Researcher: Which surface of the target does the binder cover?

Modeller: The binder, a nanobody, covers a patch of desulfoferrodoxin made mostly of loops, with a few strand residues among them. Acidic and basic side chains mix there with cysteines, histidines and some hydrophobic groups. Nothing has been measured: all structures and effects on binding are computed predictions.

Researcher: The target sequence is: MKEPKFFRCKHCGNIVEKIYDSGVVPVCCDEEMEELVANTVDASKEKHVPSVSVDGNIVKVQVGEVAHPMEEKHYIMWIYLLTKKGCQRKNLEPGEEPKAVFTLEDDELIAVYEYCNLHGLWKKELK

The starting nanobody is: QWQLVESGGGLVQAGGSLRLSCTASGFPVSRYPIGWYRQTAGNEREWVAFIKANGRTAYADSVKGRFTISRDNAKNTVYLQMNSLKPEDTAVYYCAASIFKGGKNEDYWGQGTPVTVSS

Predicted complex (target, then binder):
């Protein structure tokens, strides 16, 4: 199980991650959810592709190279690390900086994802 | 098939109150983020408030404390209660329902209801 699979309801906005993928598409509001595919929305890459710095076991992330807005209508909802042994996720709220710091313990960073409420899922591959 | 119809606009004096209604047909308002926007001549539409499917609300700084968004699921209607109105609140007010498609939100709009606040 390497790449995370995220889905969003087209109607109510529920977001889910499959922890175990059976291959069946989740249903919400009587309709199959839409799979979030990273880096596919036509929007500013400099504001959406995560900017990642690794210093020893500390991972610092800003979204993106140019800081993304963090407003009630338009903000980064969460930052997510995919690691060799699992994942870590930190939630963000409007008014916060579009940044997060993570600590890895006996683990290896593979990729960093972020979700913009208007512009979807974005990722930076590290390997 | 999807329709949003705004009503309740009109002329009101500064300091007064007005309640706008946004009635939907073709879909339940309880299942979508519904927002209010406003537009003055020559300017882009400005976000005013929204209510999410889970009932969470948010407001633009310019209206916070004066405007209240609410929802009546039985009437399939979202309201914007506008209190302590100022002349700068003069605009055409639109409601919109947001749908997620192709990795991003897209809005469906009503026709608008004009509001004029006189001094």
């Amino acid at each position: 199980m390497k790449e995370p699979k995220f889905f969003r309801c087209k109607h109510c906005g529920n977001i889910v991650e499959k922890i175990y993928d059976s291959g069946v598409v989740p249903v919400c509001c009587d309709e199959e959810m839409e799979e979030l595919v990273a880096n596919t929305v036509d929007a500013s890459k400099e504001k959406h592709v995560p900017s990642v710095s690794v210093d020893g076991n500390i991972v610092k992330v800003q979204v993106g190279e140019v800081a993304h807005p963090m407003e009630e209508k338009h903000y980064i909802m969460w930052i997510y690390l995919l690691t060799k042994k699992g994942c870590q996720r930190k939630n963000l709220e409007p008014g916060e900086e579009p940044k997060a710091v993570f600590t890895l313990e006996d683990d290896e960073l593979i990729a960093v994802y972020e979700y913009c409420n208007l512009h979807g899922l974005w990722k930076k591959e590290l390997k | 098939q999807w329709q949003l119809v705004e009503s309740g606009g009109g002329l009101v004096q500064a300091g007064g109150s007005l309640r706008l209604s946004c009635t939907a047909s073709g879909f339940p308002v309880s299942r979508y983020p519904i927002g209010w926007y406003r537009q003055t001549a020559g300017n882009e539409r400005e976000w005013v408030a929204f209510i999410k499917a889970n009932g969470r609300t948010a407001y633009a700084d310019s209206v916070k404390g004066r405007f209240t968004i609410s929802r009546d699921n039985a009437k399939n209607t979202v309201y914007l209660q506008m209190n302590s109105l100022k002349p700068e609140d003069t605009a055409v007010y639109y409601c919109a329902a947001s749908i997620f498609k192709g990795g991003k939100n897209e809005d469906y709009w009503g026709q608008g209801t004009p509001v004029t606040v006189s001094s």

Numbering runs sequentially along each chain, with no antibody scheme, and each variant is compared with the parent sequence, meaning the best design so far. What does the binder swap Phe100Gly do?

Modeller: Phe100, in CDR3, rests against the target's Arg8, Lys10, Glu34 and Leu36, and shares a backbone hydrogen bond with Lys10. Glycine is predicted to weaken binding greatly. The variant has no reliable bound position, but removing the ring probably leaves a gap and loosens the loop.

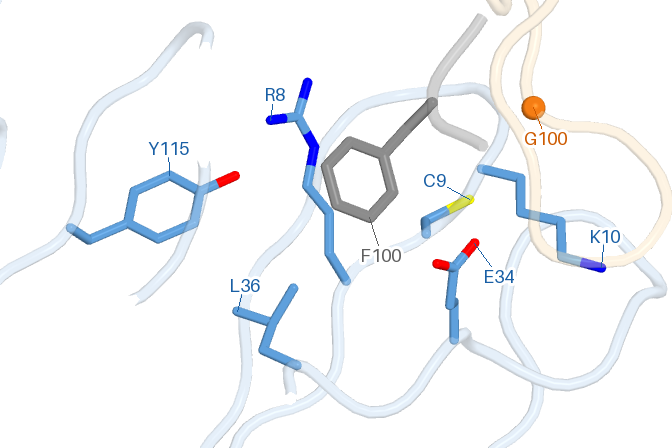
Phe100Gly laid onto the parent's pose, with the old side chain gray, the new residue orange, and target residues including Arg8, Lys10, Glu34 and Leu36 blue. Only one of the repeated predictions is pictured each time, with dashes for its possible hydrogen bonds; the text follows the consensus of the predictions, so the two can differ.

Researcher: What about Ala53Pro in CDR2?

Modeller: Ala53 sits against the target's Cys12. The swap is expected to enhance affinity, so it joins the parent sequence. Proline touches the same cysteine, so no new partner explains the gain; its ring may steady the loop.

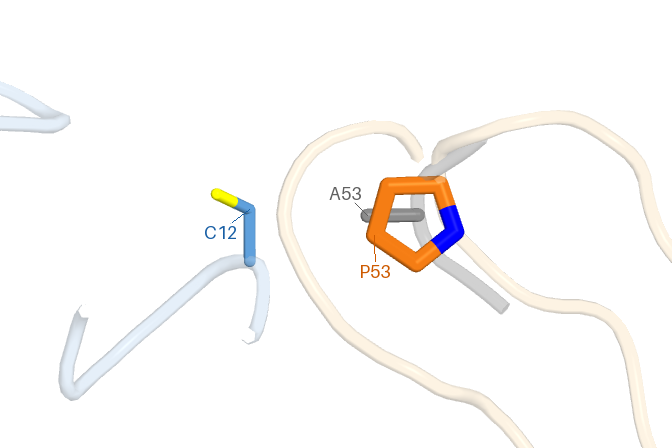
Ala53Pro beside the target's Cys12.

Researcher: And Lys101Asn in CDR3?

Modeller: Lys101 only grazes the target's Glu34. Predicted binding is about unchanged, and lysine stays. Asparagine brushes the target's Lys10 and Glu34, which suggests that neither side chain contributes much.

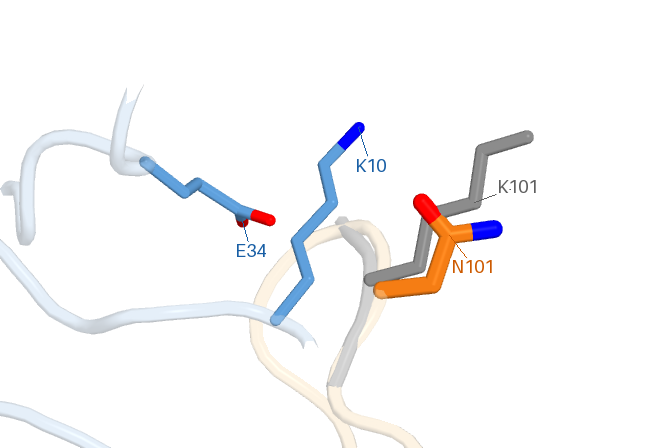
Lys101Asn with the target's Lys10 and Glu34.

Researcher: How does Arg31Lys in CDR1 fare?

Modeller: Arg31 lies against the target's His11 and Cys29, forms a salt bridge with Asp30, and hydrogen-bonds to Cys12, backbone to backbone. This swap is predicted to weaken binding sharply. Lysine keeps only the backbone bond. Positive charge alone seems insufficient, perhaps because arginine's longer reach and flat tip allow packing and charge pairing together.

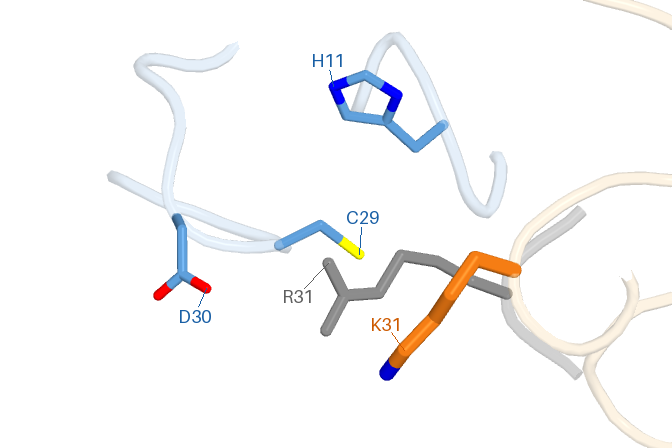
Arg31Lys with the target's His11, Cys29 and Asp30.

Researcher: Suppose the binder takes Arg31Tyr, Pro53Tyr and Phe100Asp together.

Modeller: On the target, the arginine pairs with Asp30, the proline touches Cys12, and the phenylalanine covers the patch around Leu36. The combination is expected to reduce affinity severely. No dependable bound arrangement emerges, and no single swap can be blamed, though each disturbs an existing contact.

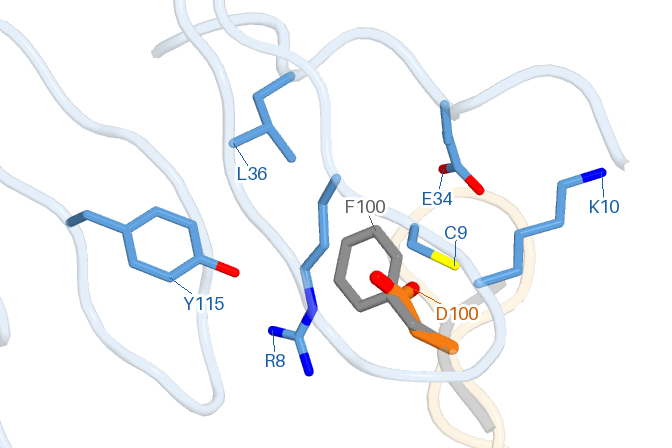
Phe100Asp laid onto the parent's pose, near the target's Arg8, Lys10, Glu34 and Leu36.

Researcher: What happens with Gly103Lys in CDR3?

Modeller: The backbone of Gly103 hydrogen-bonds to the target's Glu34. Lysine here is predicted to weaken binding greatly. The variant cannot be placed with confidence. The loop may need a backbone shape that favors glycine, or may lack room for a side chain.

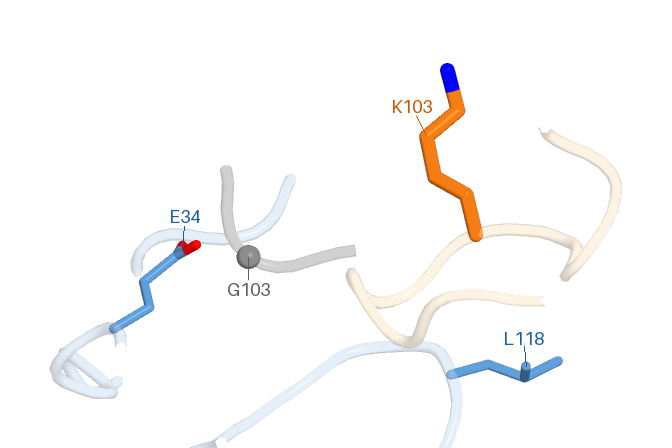
Gly103Lys laid onto the parent's pose, with the target's Glu34 and Leu118.

Researcher: And the binder's Phe100Lys?

Modeller: This replaces the ring lying across the target's Arg8, Lys10, Glu34 and Leu36. It is expected to reduce affinity by a wide margin. Again the bound position is uncertain. A flexible, charged chain is probably a poor substitute for a broad nonpolar face, which can cover both leucine and the hydrocarbon stems of charged residues.

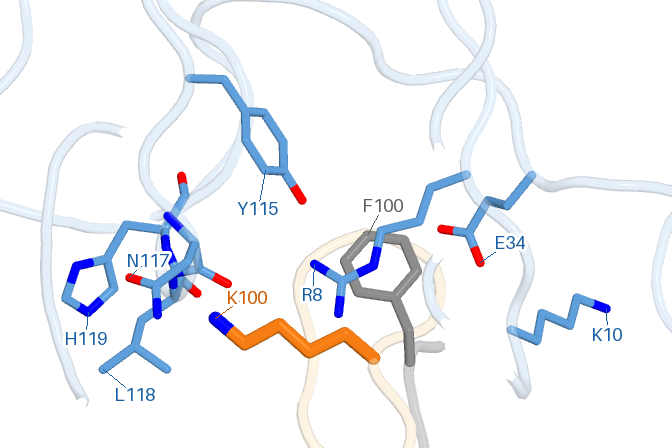
Phe100Lys laid onto the parent's pose, among target residues including Arg8, Lys10, Glu34 and Tyr115.

Researcher: What does Asn105Asp do in CDR3?

Modeller: Asn105 hydrogen-bonds to the target's Arg8 and the backbone of its Asn117. Affinity is expected to stay much the same, so asparagine remains. Aspartate makes a salt bridge with Arg8 but gives up the Asn117 bond, and the changes may cancel.

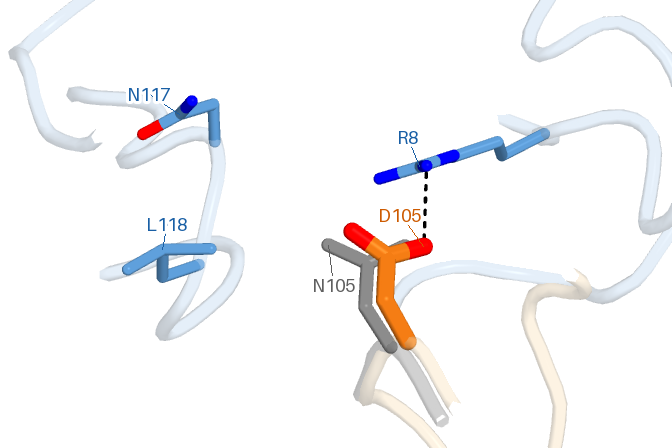
Asn105Asp with the target's Arg8, Asn117 and Leu118.

Researcher: How about Tyr32Leu in CDR1?

Modeller: Tyr32 leans on the target's His11 and hydrogen-bonds to it. Leucine is predicted to weaken binding. It hardly reaches His11, although the binder's Trp2 now settles against that histidine. The added contact apparently cannot replace tyrosine's packing and hydrogen bond.

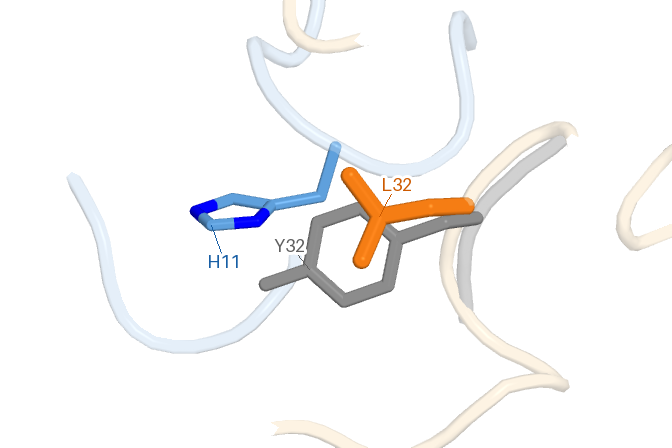
Tyr32Leu beside the target's His11.

Researcher: And Tyr32Asp at the same position?

Modeller: The same contacts with the target's His11 are at stake, and this swap is also expected to reduce affinity. Aspartate preserves both, and CDR3 even gains contacts with the target's Val41 and Leu118. However, the binder's Arg31 loses its hold on the target's Cys12, Cys29 and Asp30. Tyrosine may therefore help seat CDR1 in a way aspartate cannot.

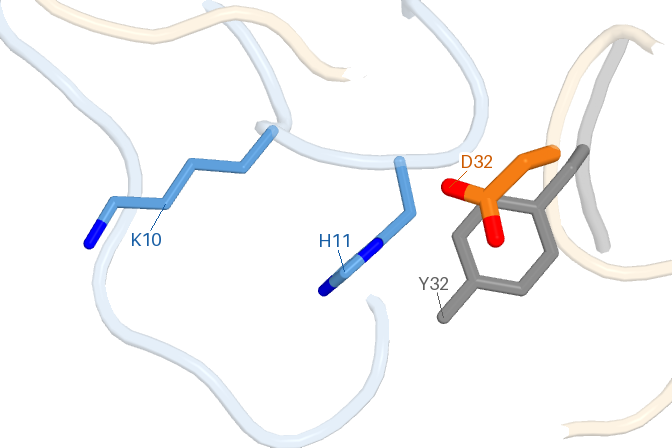
Tyr32Asp with the target's Lys10 and His11.

Researcher: What comes of Pro33Glu in CDR1?

Modeller: Pro33 makes only glancing contact with the target's His11. Glutamate is predicted to strengthen binding, and it enters the parent sequence alongside Pro53. It forms a salt bridge with the target's Lys73, the likely source of the gain. Elsewhere, the binder's Asn105 trades its bond to the target's Asn117 for packing against Leu118.

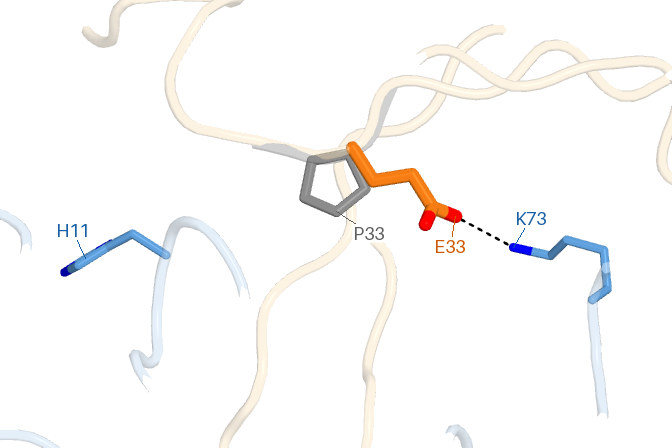
Pro33Glu with the target's His11 and Lys73.

Researcher: On that parent sequence, what does Tyr32Lys do?

Modeller: The tyrosine still presses against the target's His11 and hydrogen-bonds to it. Replacing it is expected to reduce affinity. Lysine retains a hydrogen bond but loses the packing. Taken with leucine and aspartate, this suggests that the position prefers an aromatic ring carrying a polar group.

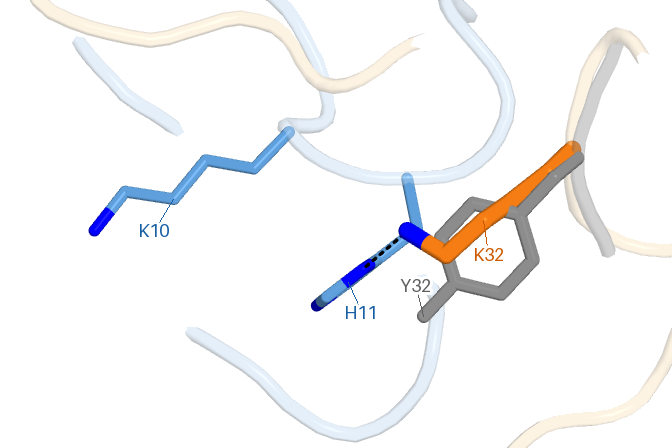
Tyr32Lys with the target's Lys10 and His11.

Researcher: And Arg31Ser in the same loop?

Modeller: Arg31 here engages the target's Cys12 backbone, Cys29 and Asp30. Serine is predicted to weaken binding. Like lysine, it keeps only the backbone bond, again pointing to the value of arginine's packing and salt bridge. These contacts do not explain why the loss is smaller than with lysine, though the parent sequences differ.

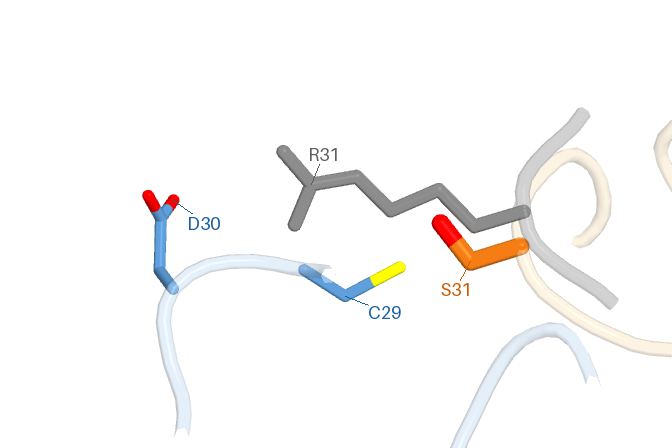
Arg31Ser with the target's Cys29 and Asp30.

Researcher: What about a trial combining Ser98Thr, Gly102His and Lys104Arg in CDR3?

Modeller: Ser98 and Lys104 just brush the target's His11 and Leu118, respectively, while the backbone of Gly102 hydrogen-bonds to the target's Glu34. Together the swaps are expected to enhance affinity, and all are carried forward. Thr98 and His102 repeat the old contacts, Arg104 hydrogen-bonds to the backbone of the target's Asp42, and the binder's Asn105 stops packing against the target's Leu118. The new bond could contribute, but this trial cannot separate the swaps.

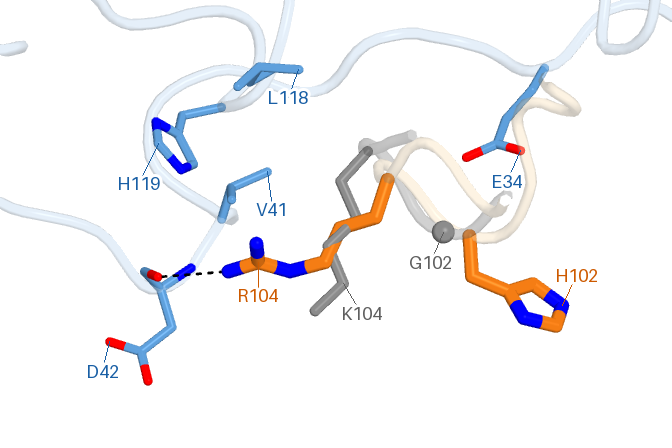
Lys104Arg and Gly102His with the target's Glu34, Val41, Asp42, Leu118 and His119.

Researcher: How does the binder fare with Glu33Asp, Phe50Met and Phe100Val?

Modeller: Glu33 pairs with the target's Lys73, Phe50 in CDR2 lies against the target's Glu72 and Lys73, and Phe100 covers its usual patch. This set is predicted to weaken binding greatly. Asp33 has no lasting contact, and Met50 only skims Lys73. Val100 keeps its contacts with the target's Arg8 and Lys10 but misses Glu34 and Leu36.

Elsewhere, the binder's Ile99 gains contact with the target's Lys10, while the binder's Arg31, Gly103 and Asn105 lose their respective contacts with the target's His11, Glu34 and Arg8. The smaller side chains may fail to span the interface, but their individual shares are unknown.

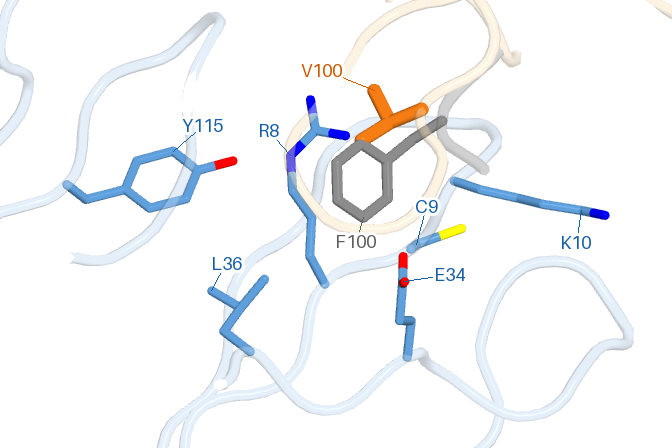
Phe100Val among target residues including Arg8, Lys10, Glu34 and Leu36.

Researcher: And Thr57Leu in CDR2, with His102Gly and Glu106Tyr in CDR3?

Modeller: Thr57 and Glu106 have no consistent contact with the target, while His102 bonds through its backbone to the target's Glu34. Predicted affinity is about unchanged, so the parent sequence stands. Leu57 and Tyr106 find no steady partner either, and Gly102 keeps the backbone bond. This hints that the histidine side chain is dispensable, although the other swaps could mask an effect.

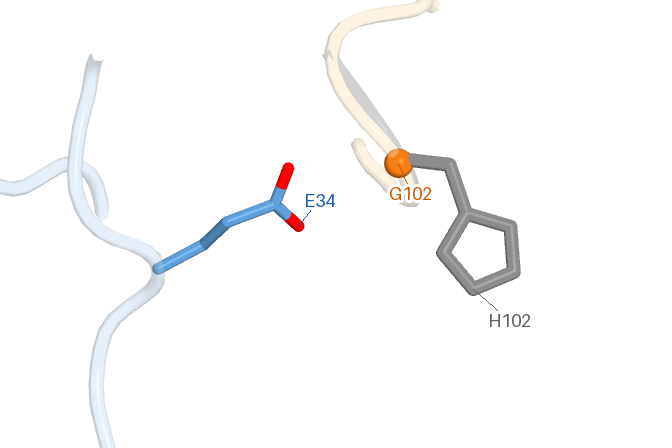
His102Gly beside the target's Glu34.

Researcher: Which design ranks highest overall?

Modeller: The one carrying Pro33Glu, Ala53Pro, Ser98Thr, Gly102His and Lys104Arg. Together these are predicted to strengthen binding greatly over the start, and the interface is modelled with confidence.

Its sequence is: QWQLVESGGGLVQAGGSLRLSCTASGFPVSRYEIGWYRQTAGNEREWVAFIKPNGRTAYADSVKGRFTISRDNAKNTVYLQMNSLKPEDTAVYYCAATIFKHGRNEDYWGQGTPVTVSS

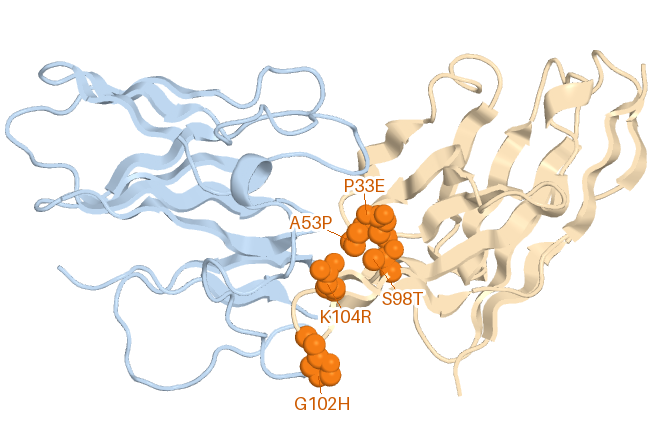
The whole final complex, with the target pale blue, the binder pale orange, and side chains that differ from the start as orange spheres.

Researcher: What does this target want from a binder?

Modeller: In CDR3, the predictions favor a broad aromatic side chain, Phe100, over the target's Arg8, Lys10, Glu34 and Leu36, with the binder's Gly103 offering its backbone to that glutamate. In CDR1, they favor Arg31 against the target's Cys29 and Asp30, Tyr32 on the target's His11, and the acidic Glu33 reaching the target's Lys73. Proline is preferred to alanine at binder position 53, beside the target's Cys12. The binder's Thr98, His102 and Arg104 are supported only as a group.

The binder's Tyr37, Trp47, Phe50, Arg56 and Ala58 gather around the target's Glu72 and Lys73, supplying packing and polar contacts, though no trial tests any of them alone. Binder positions 57, 101, 102, 105 and 106 appear to tolerate the swaps tried.

The predictions argue against small or charged replacements for the binder's Phe100, a long side chain at 103, and the loss of the ring at 32. They also caution against treating like charges as interchangeable, since lysine at 31 keeps arginine's charge but loses its side-chain contacts.